Mutations in a nanobody designed against a PPOX class F420-dependent oxidoreductase

The target is a PPOX class F420-dependent oxidoreductase from Acrocarpospora.

Target sequence: MSGSQLGGEGGYVGAMEQREARERFLRARAGVLGTGGSDDGPHLVPIVFVVEGDVIAFAVDHKPKRTKDLRRLRNIARDDRVCVLVDHYEEDWTRLWWVRADGRAGVVEDAGVQEEWIGRLVERYEQYREQRPEGPVVAISVERWRGWSYQALDE

Starting nanobody, numbered sequentially along the chain: EVQLVESGGGLVQPGGSLRLSCAASGFTISDYAMAWFRQAPGKEREGVSGIRTRDGSTYYADSVKGRFTISSDNAKNTVYLQMNSLRPEDTAVYYCARKVGSSPTGPNRLLVSYWGKGTLVTVSS

All structures and effects on binding are computed from a model of the interface rather than measured.

(1) The first variant carries Leu111 to Ala in the binder's CDR3 loop. The mutation is predicted to help binding, and the variant becomes the template for further changes. Leucine lies against the target's strand residues Val55 and Ser141, whereas alanine keeps only Val55. Binder Ser103 gains a hydrogen bond to target Glu143, and binder Asn108 one to the backbone of target Glu52, suggesting that a smaller side chain lets the loop settle better.

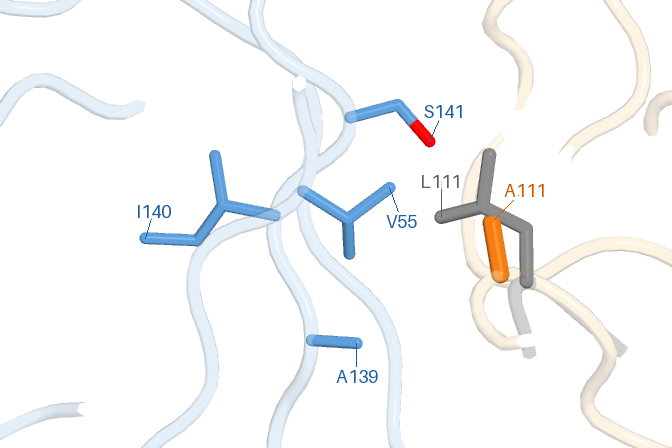
Leu111 to Ala, with the old side chain gray, the new one orange, and target Val55, Ala139, Ile140 and Ser141 blue. Each close-up shows one of several predicted models, with close polar atoms joined by dashes; the text counts only contacts that most of the models share.

(2) Predicted affinity after Ser113 to Arg, in CDR3, stands below that of the template. Arginine preserves serine's backbone hydrogen bonds with target loop residues Glu109 and Asp110 and adds a salt bridge to Glu109. However, binder Arg98 loses its own bridge to that glutamate, and binder Ser102 loses a hydrogen bond to target Asp80, so the new pairing appears to come at the expense of existing ones.

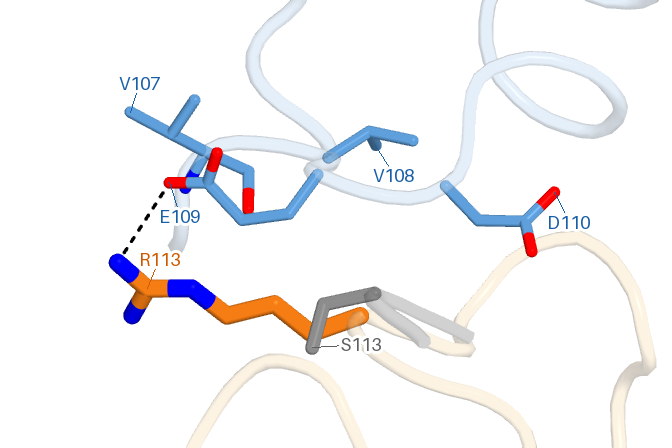
Ser113 to Arg, with target Val107, Val108, Glu109 and Asp110.

(3) Per the model, Gly101 to Tyr in CDR3 probably impairs recognition of the target. Glycine only grazes target Asp80, Ala105 and Gly106. Tyrosine rests against target Arg104 and Ser141, but the hydrogen bond from binder Ser103 to target Glu143 disappears. The ring may be too bulky to fit without disturbing the loop.

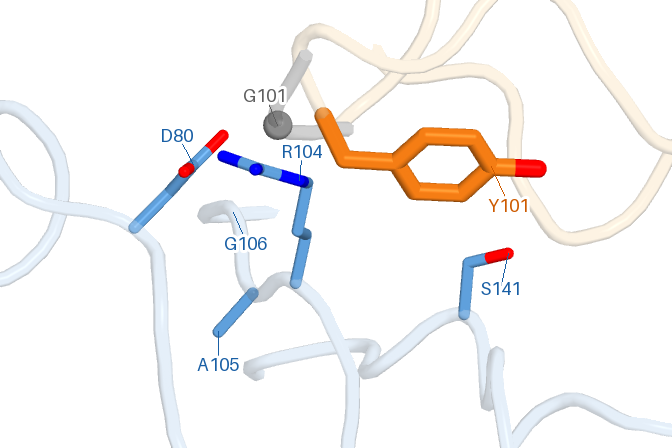
Gly101 to Tyr, with target Asp80, Arg104, Ala105, Gly106 and Ser141.

(4) As far as modelled binding goes, Arg109 to Phe in CDR3 is detrimental. Arginine forms a salt bridge with Glu116 on a target helix, despite the nearby positive charge of target Arg120. Phenylalanine merely brushes target Val113, which apparently does not compensate for the lost charge pair.

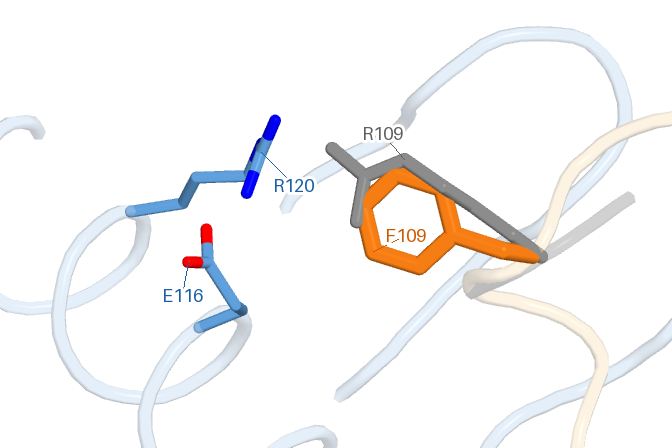
Arg109 to Phe, with target Glu116 and Arg120.

(5) Consider Arg52 to Ser in CDR2. It is not expected to change binding, and the template is kept. Serine makes no consistent contact and removes a positive charge from beside target Arg104. Any relief may be offset, because binder Arg54 now approaches that same residue and binder Ser103 loses its hydrogen bond to target Glu143.

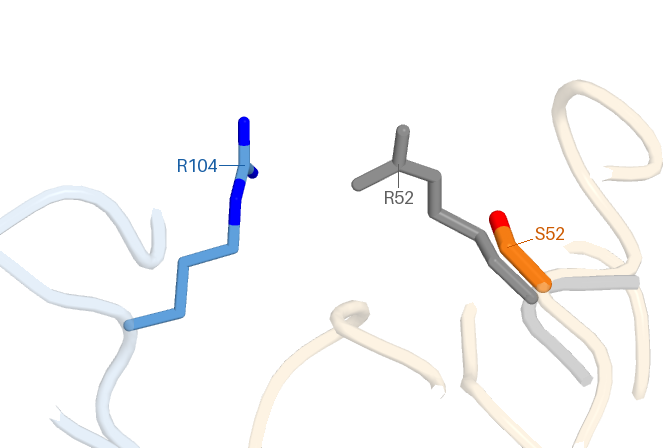
Arg52 to Ser, with target Arg104.

(6) Computed affinity after Ala111 to Arg falls far below that of the template. Alanine sits against target Val55, but the arginine variant cannot be placed reliably on the target, so its contacts are unknown. Since leucine also fares worse than alanine, this site likely has little room for a long side chain.

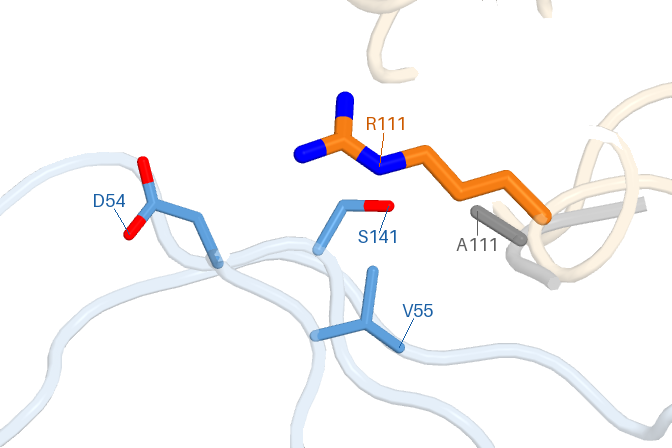
Ala111 to Arg, with target Asp54, Val55 and Ser141.

(7) According to the model, Ser113 to Ile probably weakens recognition. Isoleucine retains the backbone bonds to target Glu109 and Asp110 and adds nonpolar contact with target Val108. Meanwhile, binder Val100 shifts from target Gly106 to Ala105 and Ser141, and binder Arg98 again loses its salt bridge. Both larger replacements for serine thus seem to unsettle neighbouring contacts.

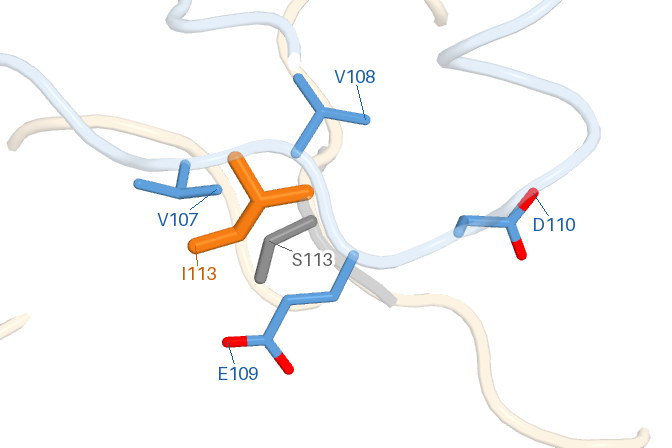
Ser113 to Ile, with target Val107, Val108, Glu109 and Asp110.

(8) For predicted binding, Ala111 to Gly is neutral, so alanine stays. Without the methyl group, contact with target Val55 becomes marginal, and the binder's framework residue Trp115 leaves target Val113. Small size appears to matter more here than contact with the valine.

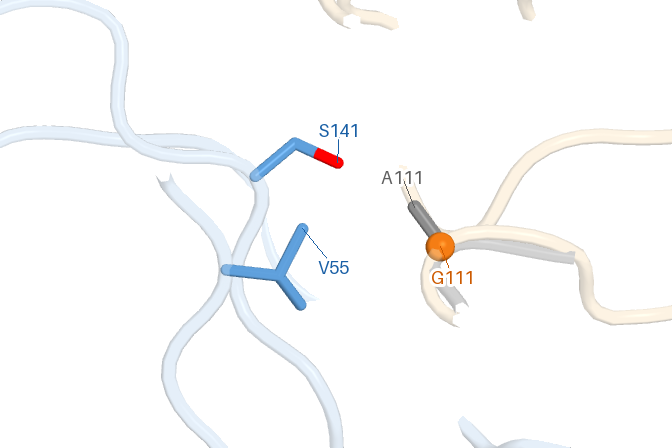
Ala111 to Gly, with target Val55 and Ser141.

(9) The next mutation is Val100 to Thr in CDR3. It leaves computed binding about the same and is not adopted. Threonine, similar to valine in shape, keeps the contacts with target strand residues Gly106 and Ala139 and also reaches Val108. Elsewhere the changes may balance: binder Thr105 meets target Glu143, while binder Ser113 loses its backbone bond to target Glu109.

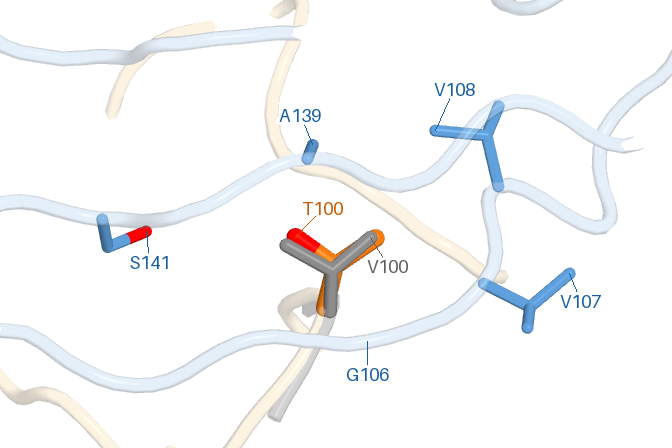
Val100 to Thr, with target Gly106, Val108 and Ala139.

(10) Expected affinity after Leu110 to Asp, in CDR3, stands level with that of the template, which keeps leucine. Leucine lies against target Glu52, Glu116 and Trp117, and its backbone hydrogen-bonds to the tryptophan. Aspartate contacts target Glu52, Val55 and Trp117 and forms a salt bridge with Arg120. That gain may be cancelled by repulsion from Glu52 and by binder Asn108 losing its hold on target Glu52 and Val55.

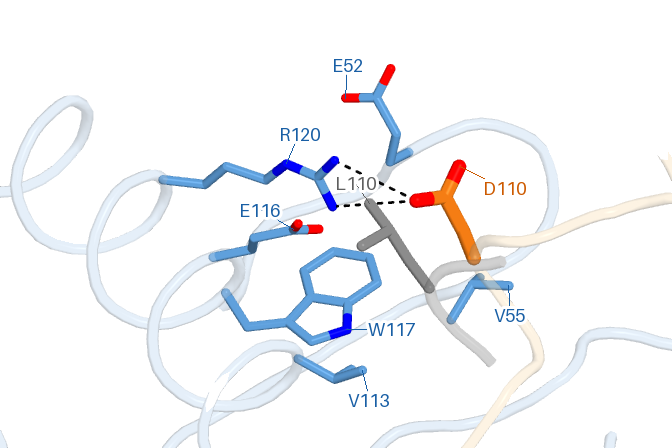
Leu110 to Asp, with target Glu52, Val55, Glu116, Trp117 and Arg120.

(11) Per the model, Arg98 to Tyr in CDR3 probably leaves recognition intact, and the template is unchanged. The salt bridge to target Glu109 gives way to a glancing contact, while binder Ser113 gains hydrogen bonds to the backbone of target Val107 and Glu109. The bridge therefore seems replaceable, and its loss alone may not explain the Ser113 variants.

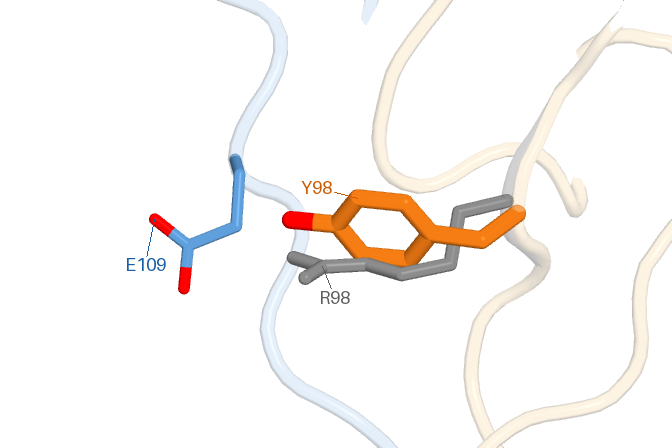
Arg98 to Tyr, with target Glu109.

(12) In terms of modelled binding, Ser103 to Thr in CDR3 is neutral and is not carried forward. Threonine leans on target Glu143 where serine leans on target Arg104, but both hydrogen-bond to Glu143. Their shared hydroxyl group plausibly makes them interchangeable.

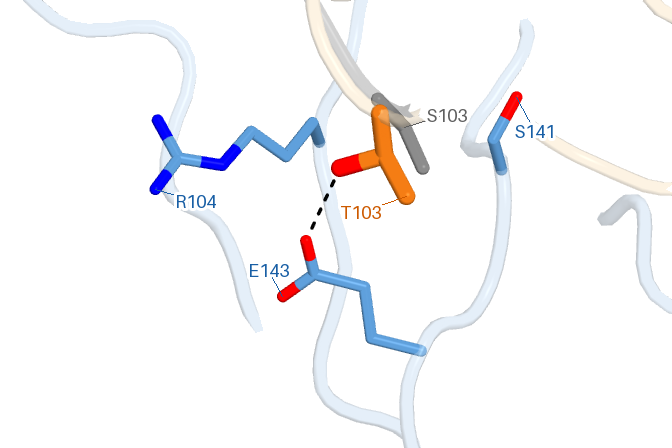
Ser103 to Thr, with target Arg104, Ser141 and Glu143.

(13) Consider Gly101 to Asn. It is predicted to help binding, and this variant, which also carries Ala111, becomes the template. Where glycine hardly reaches the target, asparagine hydrogen-bonds to target Ser141 and the backbone of Arg104, and lies against Arg104 and Ala105. Its compact amide seems to suit the polar groups of these strands better than a tyrosine ring. The gain comes even though binder Ser113 loses its backbone bonds to target Glu109 and Asp110.

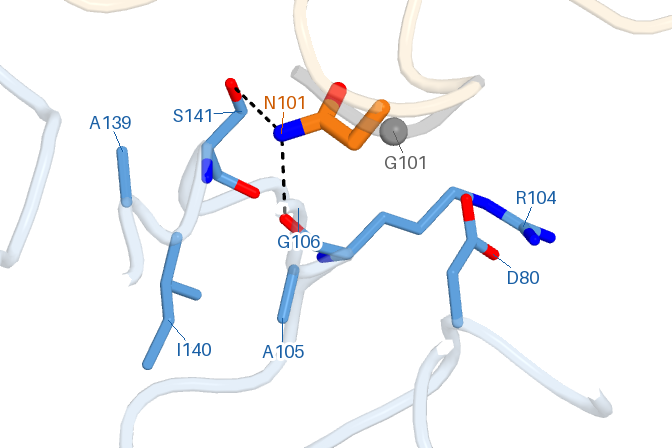
Gly101 to Asn, with target Arg104, Ala105, Gly106 and Ser141.

(14) Predicted affinity after Ser103 to Glu stands far below that of the new template. Serine contacts target Arg104 and hydrogen-bonds to target Glu143. Glutamate instead rests on target Ser141 and brings a negative charge close to Glu143. Repulsion probably contributes heavily, since the Arg52 variant loses the same hydrogen bond without a net penalty.

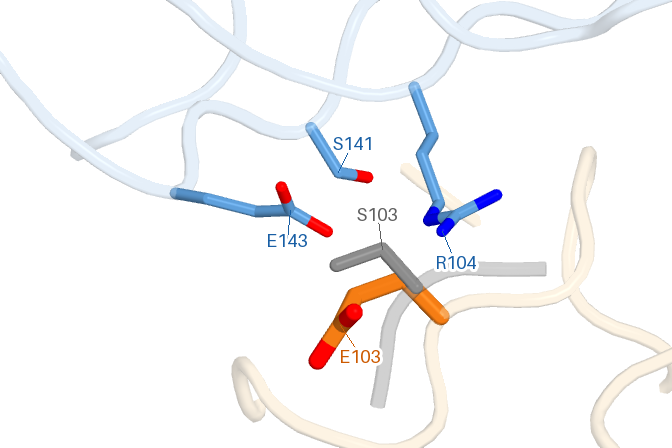
Ser103 to Glu, with target Arg104, Ser141 and Glu143.

(15) As far as computed binding goes, Lys99 to Met in CDR3 is neutral, and lysine is retained. Lysine only skims target Ser141 and methionine has no persistent contact, so this side chain appears to contribute little.

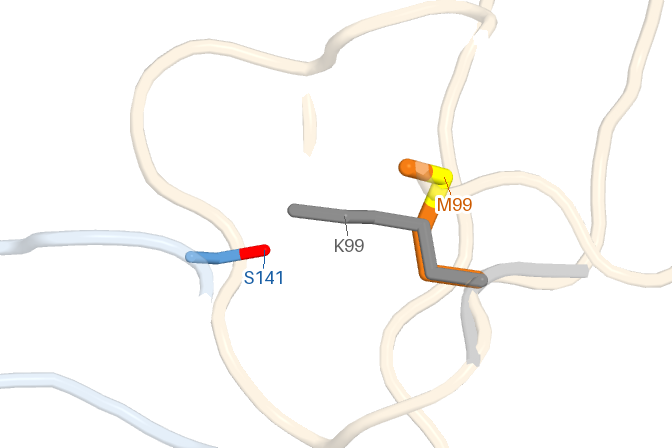
Lys99 to Met, with target Ser141.

The best design combines Leu111 to Ala with Gly101 to Asn. It is predicted to bind far better than the starting nanobody, with moderate confidence in its modelled interface.

Final sequence: EVQLVESGGGLVQPGGSLRLSCAASGFTISDYAMAWFRQAPGKEREGVSGIRTRDGSTYYADSVKGRFTISSDNAKNTVYLQMNSLRPEDTAVYYCARKVNSSPTGPNRLAVSYWGKGTLVTVSS

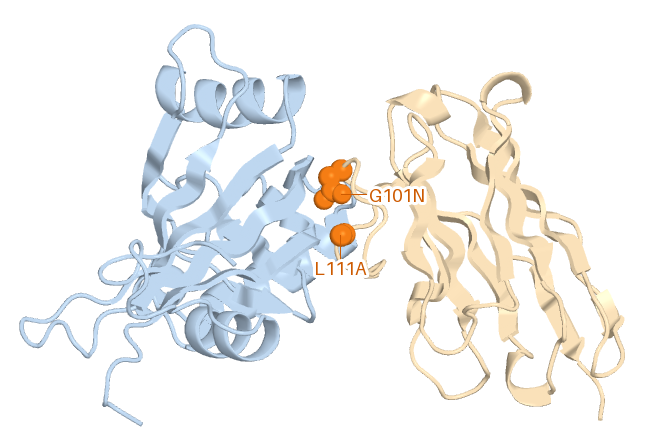
The final complex, with the target pale blue, the binder pale orange, and the mutated side chains Asn101 and Ala111 as orange spheres.

Overall, the predictions favor an interface carried by CDR3, with compact polar side chains at binder positions 101 to 103. Asn101 hydrogen-bonds to target Arg104 and Ser141, Ser102 (never varied) to target Asp80 and Arg104, and a hydroxyl at 103 to target Glu143. They also favor a positive charge at binder position 109 opposite target Glu116, and alanine or glycine at 111 beside target Val55. Binder position 100 accepts valine or threonine against target Gly106, and 110 accepts leucine or aspartate against target Trp117. The changes to avoid in the binder are large side chains at 111 or 113, a bulky aromatic at 101, loss of the charge at 109, and a negative charge at 103.